# Side-Chain Replacements in a Minibinder for Weaselvirus Thioredoxin

The target was thioredoxin from Weaselvirus.

Target sequence: MKTLIVYGQDLDNCVLCRQYEPVVQMLIEEGYEVERIDAFTPEGIANPRNLEYQVMGTPTTIILNDGEYETQFVGARPLSFMHKLLEN

Starting binder sequence: GLKKYKKLFKTFLKGLEKLNKKVSDNKKIEKIIKKAEKEVDKLKSAKEIKKKALKVMVKIVKLVANDVKAAMMYIFYYNIFIRKLKRAIKADQ

The predicted pose of the binder on its target:
């Protein structure tokens, strides 16, 4: 089962996070498990996944398949791209 | 090989010590780095070096998580080291 970790930040400070938000919300509504982490809060900074996945920008999406790292990318993606990636 | 990867990690730890003195001057961070320096020669693979670097950095970043600027400097420096290490491993393949 594929799951997502989405690193973001305050939407006022991130144009691509704003663009990506409707896509992420639709994926949640479709039943995908999405964990959201804010890259610039103490909680997000202390999360070891920040260092484990070398998160360098927002938004960053990490895809896990049965808990195992599959891929990651930086930037917004349209819903159709996400469906092809997640249904593969 | 392994000797090159250990050299990169030793250089990283020395730079991390300098970064701490400049940014945090934190004795707990100094202690974490010194302990890691003593353990480098016992590491037996690139995988173990990556694991040790991650453990060191998780401890440091937790100590400075409330200082976002400092935390980002430590994180950035770590990511540079990991990229250098990955490049060295790829060059040996």
């Amino acid at each position: 089962m594929k799951t997502l970790i989405v690193y973001g930040q305050d939407l006022d400070n991130c144009v691509l996070c704003r663009q990506y938000e409707p896509v992420v919300q639709m994926l949640i509504e479709e039943g995908y498990e999405v964990e959201r982490i804010d890259a610039f809060t103490p909680e997000g900074i202390a999360n070891p996944r920040n260092l484990e996945y070398q998160v360098m920008g927002t938004p960053t999406t990490i895809i896990l398949n049965d808990g195992e790292y599959e891929t990651q990318f930086v930037g917004a993606r349209p819903l159709s791209f996400m469906h092809k990636l997640l249904e593969n | 090989g392994l000797k090159k990867y250990k050299k990169l990690f030793k250089t990283f730890l020395k730079g991390l010590e300098k970064l701490n003195k400049k940014v945090s001057d934190n004795k707990k961070i100094e202690k974490i780095i010194k302990k890691a320096e003593k353990e480098v020669d016992k590491l037996k693979s690139a995988k173990e070096i990556k694991k040790k670097a991650l453990k060191v950095m998780v401890k440091i970043v937790k100590l400075v998580a409330n200082d976002v600027k400092a935390a980002m400097m430590y994180i950035f420096y770590y990511n540079i080291f990991i990229r250098k290490l990955k490049r060295a491993i790829k060059a040996d393949q």

All structures and binding outcomes described here came from prediction, not from measurement.

## 1. Replacement F9L

The first variant carried F9L and was predicted to bind more weakly than its parent, the starting design. Binder F9, in helix 1, had no consistent contact with the target, yet with leucine there the complex could not be modelled reliably. The contacts did not explain this, although a smaller side chain may have disturbed the binder's own core.

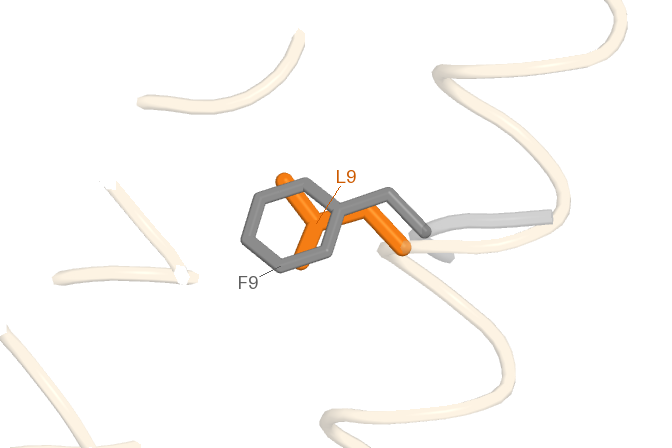
F9L in close-up, with the old side chain gray and the new one orange; target residues, blue in these views, are too distant to appear here. Throughout, dashed lines are the polar contacts of just the one model drawn; the text goes by what most predictions agree on, which may be fewer bonds.

## 2. Replacements K62H and N79H

K62H and N79H together were disfavored by the calculation. In the parent, K62 of helix 3 lay against target A46, and N79 of helix 4 against target Q54 and M56. The variant had no dependable binding position. A rigid imidazole ring may have fitted poorly at either site, but the two effects could not be separated.

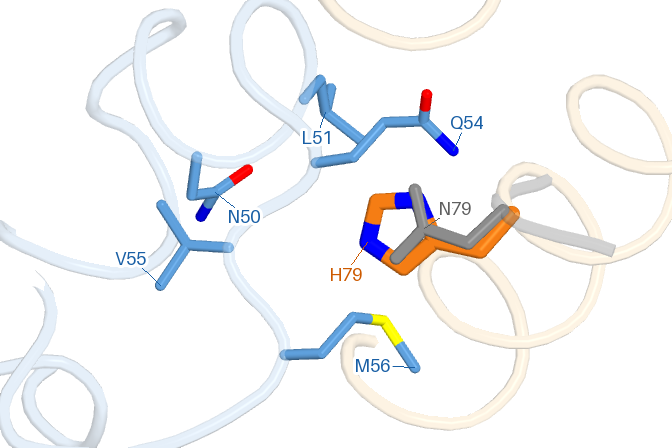
N79H with target N50, L51, Q54, V55 and M56.

## 3. Replacements V61F and I82L

With V61F and I82L, predicted binding was much weaker. Binder V61, in helix 3, had rested on target I45 and L51, while I82, in helix 4, met target Q54. No convincing complex emerged for the variant. Phenylalanine could have crowded the space that valine filled, though the change in branching at position 82 could equally have been responsible.

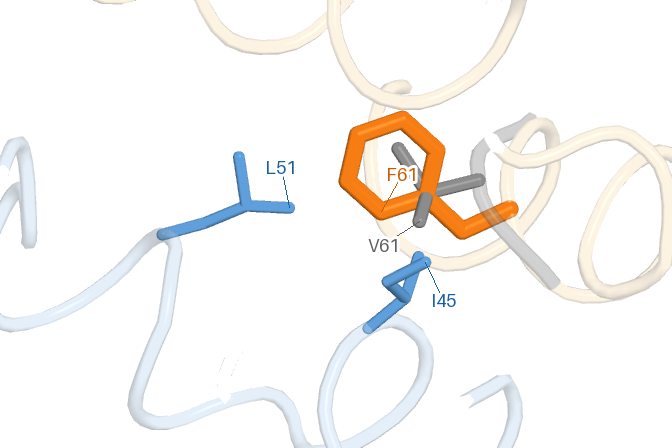
V61F with target I45 and L51, the variant superimposed on the parent's pose.

## 4. Replacement Y78F

The Y78F variant was predicted to bind more weakly. Either aromatic ring at this helix 4 position leaned on target L51, so the contacts gave no reason for the decline. The only chemical difference was the tyrosine hydroxyl, which may have suited a partly solvent-exposed site.

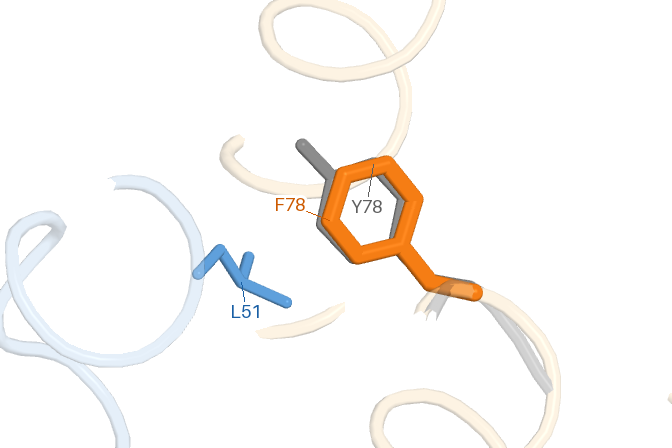
Y78F beside target L51.

## 5. Replacements A65M and N66K

The calculation strongly disfavored A65M combined with N66K. Both positions lay in the binder loop between helices 3 and 4, where A65 had sat against target P42 and N66 had only grazed it. The variant's placement on the target was uncertain. Both new side chains were longer, suggesting that the loop approached the target too closely to accommodate one or both.

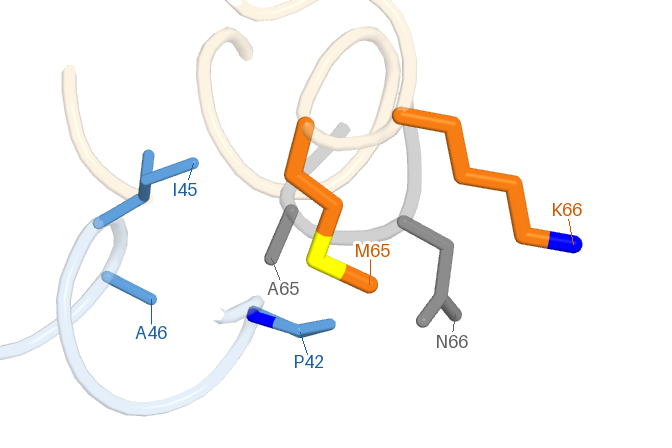
A65M and N66K with target P42, I45 and A46.

## 6. Replacements L54P and M72I

Predicted binding became far weaker on introducing L54P and M72I. Binder L54, in helix 3, had covered target L51, and M72, in helix 4, had reached target F40 and I45. Neither contact could be assessed in the poorly defined complex that resulted. Proline lacks the backbone NH that a helix needs, and isoleucine is shorter and stiffer than methionine, so either replacement was a plausible cause.

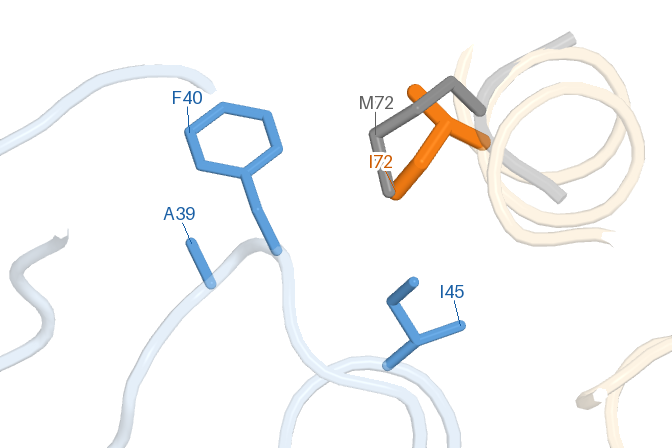
M72I with target A39, F40 and I45, the variant overlaid on the parent's pose.

## 7. Replacements N66I and F76M

A variant bearing N66I and F76M was disfavored by the calculation. The binder's loop residue N66 had been at the fringe of target P42, and F76, in helix 4, had lain against target M56. The new complex could not be placed with confidence. One replacement made a polar loop position hydrophobic and the other removed an aromatic ring, but this variant could not show which mattered.

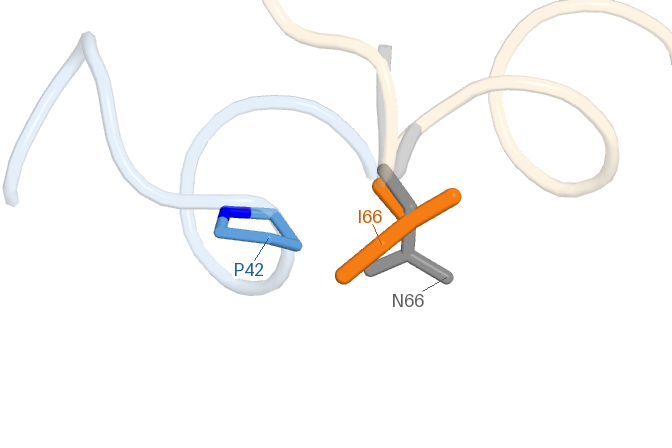
N66I near target P42.

## 8. Replacement I89V

I89V left predicted binding essentially unchanged. Neither isoleucine nor valine at this position, late in helix 4, kept any lasting contact with the target. Removing a methyl group there was apparently tolerated but offered no advantage, and the parent was retained.

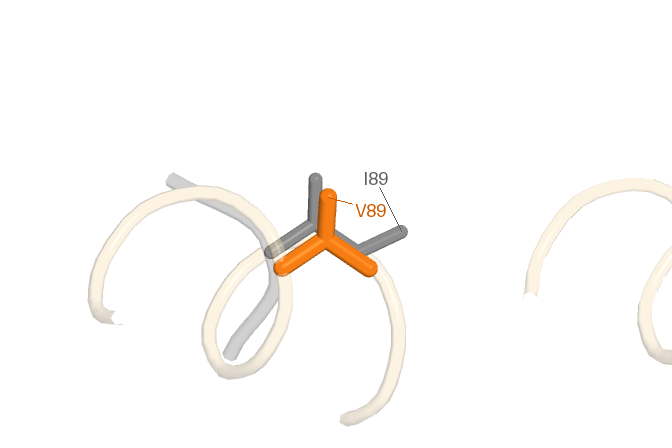
I89V, with no target residue near enough to be drawn.

## 9. Replacement A65V

On its own, A65V was predicted to bind much more weakly. Alanine in the binder loop had fitted against target P42, whereas valine gave no well-defined complex. Taken with variant 5, which put methionine here, this suggested that position 65 had little room beyond a methyl group, whether because of the nearby target or the loop's own geometry.

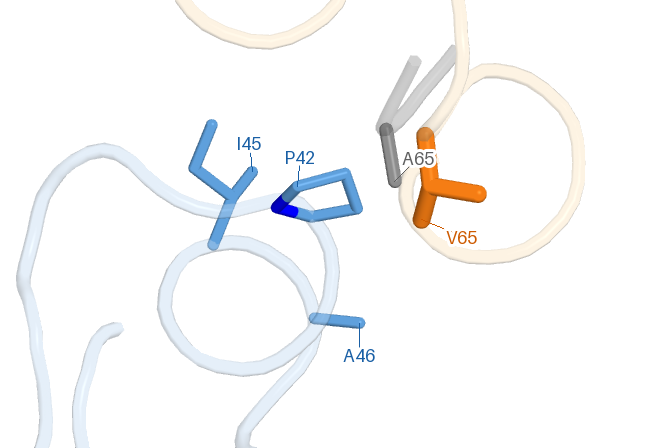
A65V with target P42, I45 and A46.

## 10. Replacements V58I and V61A

The pair V58I and V61A was heavily disfavored by the calculation. On binder helix 3, V58 had touched target P48, while V61 bridged target I45 and L51. The variant found no reliable binding arrangement. Alanine may have left a gap over that hydrophobic surface, or isoleucine may have fitted badly against the proline. Both a larger and a smaller residue at position 61 had now accompanied a steep decline, though neither had been tried alone.

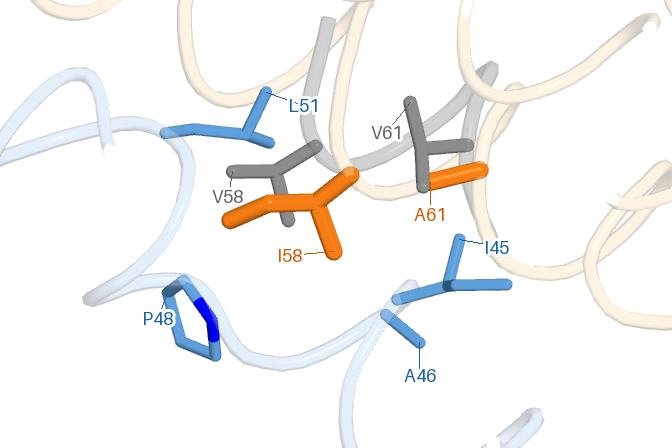
V61A and V58I with target I45, A46, P48 and L51.

## 11. Replacement V58Q

With V58Q, predicted binding was much stronger, and this variant became the parent. Valine had offered only nonpolar contact with target P48. Glutamine preserved that contact, extended to target L51 and formed a hydrogen bond to the P48 backbone. Elsewhere, binder N79 gained a hydrogen bond to target Q54.

Glutamine probably suited the site because its methylene groups could lie along nonpolar side chains while its amide donated a hydrogen bond to a backbone carbonyl, something valine's side chain could not do.

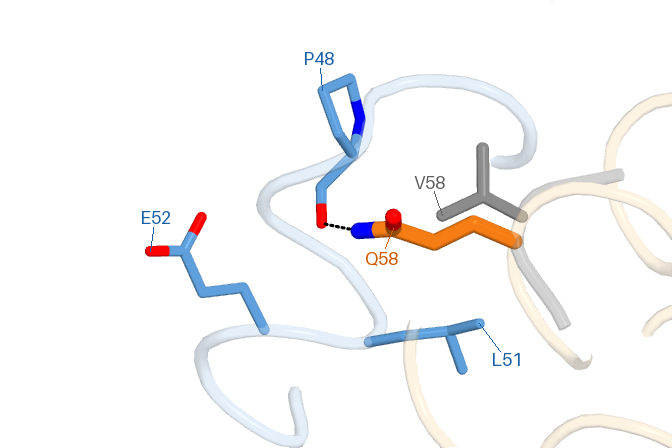
V58Q with target P48, L51 and E52.

## 12. Replacements E37Q and K62V

Adding E37Q and K62V gave a variant predicted to bind more tightly, and both were carried forward. Binder position 37, in helix 2, made no persistent target contact before or after. In this parent K62 only brushed target A46, and valine did the same. The contacts therefore did not account for the gain. Each replacement removed a charge, but neither could be credited individually.

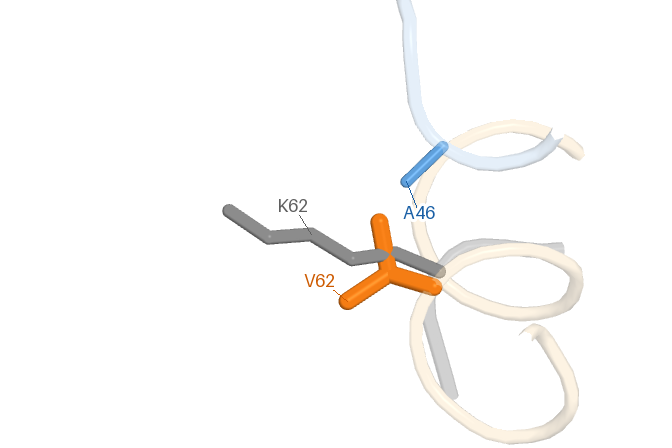
K62V next to target A46.

## 13. Replacement L54R

L54R was neither favored nor disfavored by the calculation, so the parent stayed. Arginine maintained the contact that binder L54 had made with target L51 and also reached target E52. Meanwhile, the hydrogen bond from binder Q58 moved from the backbone of target P48 to that of A46, and both Q58 and V61 lost touch with target L51. Arginine's long aliphatic stem apparently stood in for leucine, while any benefit from approaching the acidic E52 may have been offset by this rearrangement.

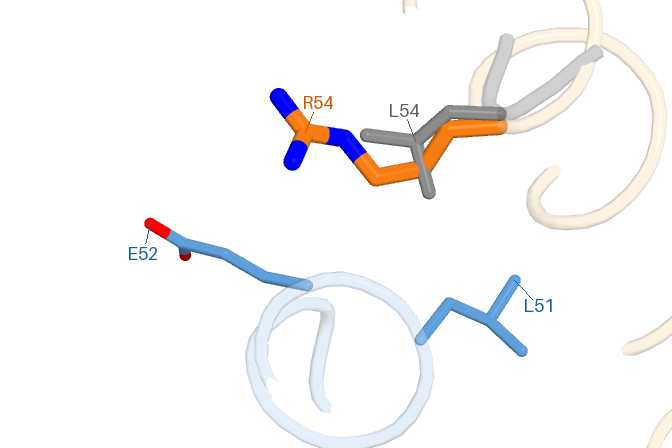
L54R with target L51 and E52.

## 14. Replacements L54E and M57E

Predicted binding was far weaker for L54E with M57E. In binder helix 3, L54 had lain on target L51 and M57 had just skimmed it. The variant gave no trustworthy complex. The new carboxylates would have faced a hydrophobic side chain next to the negatively charged target E52, so desolvation and repulsion were both plausible costs. The share due to each replacement remained unknown.

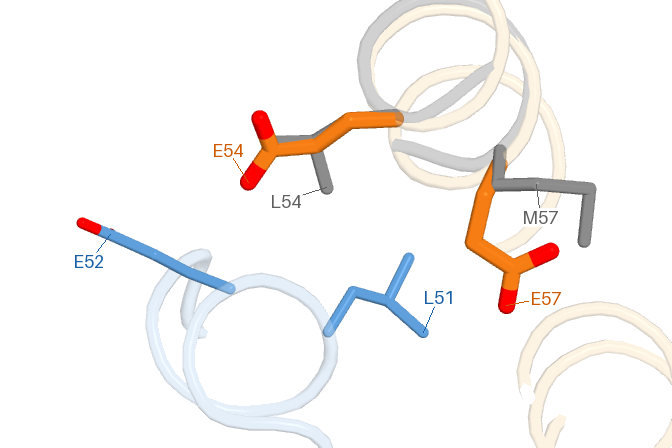
L54E and M57E with target L51 and E52, the variant superimposed on the parent's pose.

## 15. Replacements F76M and R83N

F76M and R83N, both in helix 4, were favored by the calculation and entered the parent. Methionine made only marginal contact with target M56, against which phenylalanine had rested, and binder V61 lost contact with target L51. At position 83, where arginine had no regular partner, asparagine formed a hydrogen bond to target Q54.

That amide pairing was an attractive explanation, but R83N was never tested alone. F76M had also appeared in the disfavored variant 7, so its effect seemed either small or dependent on the surrounding sequence.

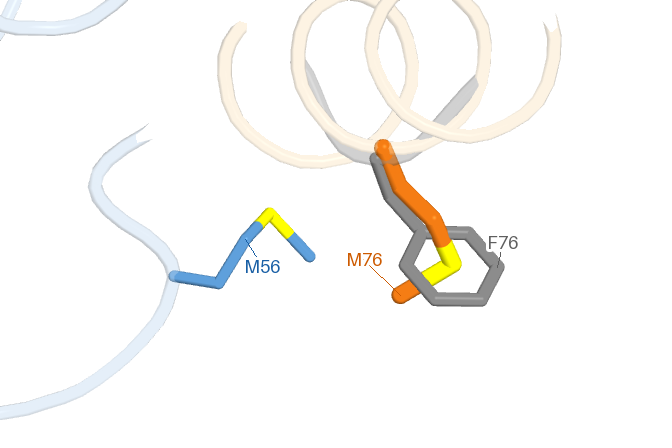
F76M beside target M56.

## 16. Replacement I75V

The I75V variant was predicted to bind more weakly. Valine in helix 4 still met target L51, as isoleucine had, but in the binder loop A65 lost contact with target I45 and N66 with target P42. Isoleucine's extra methyl group may have helped seat the binder so that this loop reached the target.

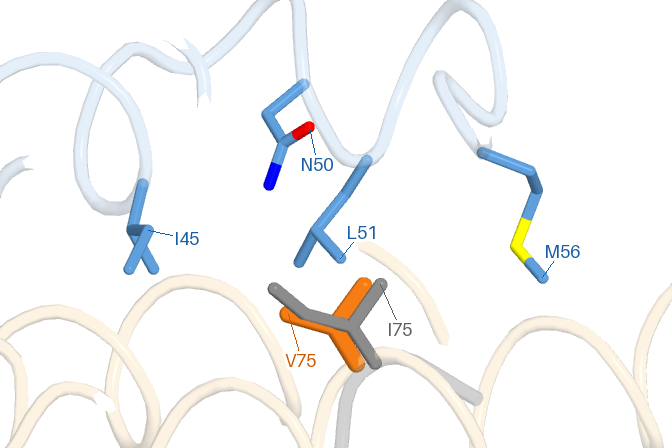
I75V with target I45, N50, L51 and M56.

## 17. Replacement I82L

Made alone, I82L was strongly disfavored by the calculation. Leucine still lay against target Q54, but binder N83 lost its hydrogen bond to that residue and N79 no longer nestled against it. Binder V61 also shifted from target I45 to L51. Since leucine and isoleucine are isomers, shape was the likely issue: isoleucine's branching may have held Q54 where the neighboring polar groups could engage it. The result also suggested that I82L had contributed to the decline in variant 3.

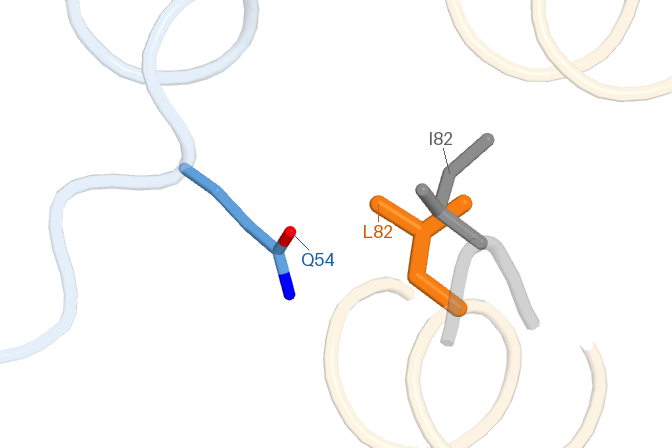
I82L against target Q54.

## 18. Replacements Q58A and V62K

Q58A together with V62K made predicted binding much weaker. Alanine at binder position 58 gave up the backbone hydrogen bond and the contact with target P48, and scarcely reached target L51. Lysine at position 62 lost valine's faint contact with target A46. Because K62 had been present in the strongly favored variant 11, the loss of glutamine was probably the larger cause, although it was not isolated here.

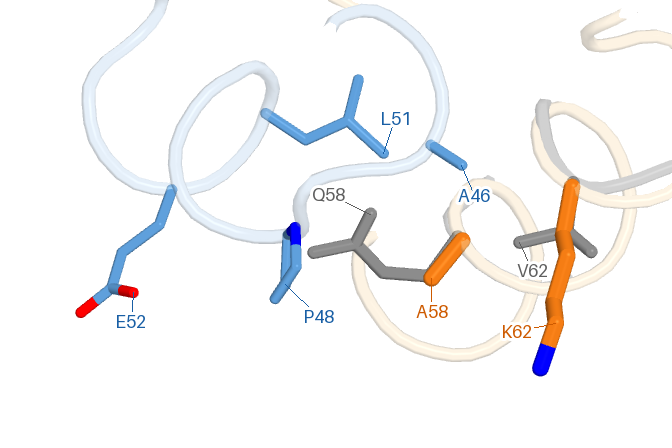
Q58A and V62K with target A46, P48, L51 and E52.

## The resulting design and the target's preferences

The best design was variant 15, which differed from the start by E37Q, V58Q, K62V, F76M and R83N. It was predicted to bind much more tightly than the starting binder, with a confidently modelled interface.

Final binder sequence: GLKKYKKLFKTFLKGLEKLNKKVSDNKKIEKIIKKAQKEVDKLKSAKEIKKKALKVMQKIVVLVANDVKAAMMYIMYYNIFINKLKRAIKADQ

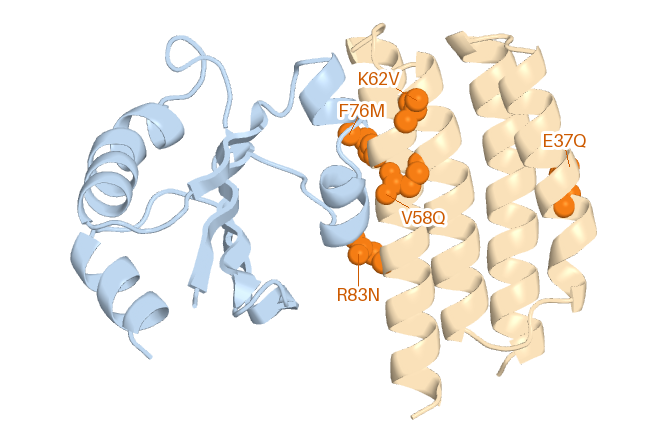
The whole final complex, with the target pale blue, the binder pale orange and the side chains that differ from the start as orange spheres.

The predictions favored a closely fitted hydrophobic surface formed by binder helices 3 and 4 and the loop between them. Binder L54, I75 and Y78 covered target L51, with isoleucine preferred to valine at 75 and tyrosine to phenylalanine at 78. Binder V61, A65, V68, A71 and M72 surrounded target I45, with V68 and M72 also reaching target F40. A small alanine at 65 was preferred against target P42, which binder N66 also touched.

Polar side chains were favored where they had specific partners. The clearest case was glutamine at binder position 58, which combined nonpolar contact with a hydrogen bond to the backbone of target P48. Target Q54 was held by hydrogen bonds from binder N79, N83 and K86, with the β-branched I82 alongside.

The calculations argued against enlarging binder position 65, shortening 75 or placing leucine at 82. On the less certain evidence of paired replacements, they also disfavored alanine at 58, resizing V61, proline in helix 3, and acidic side chains facing target L51 and E52.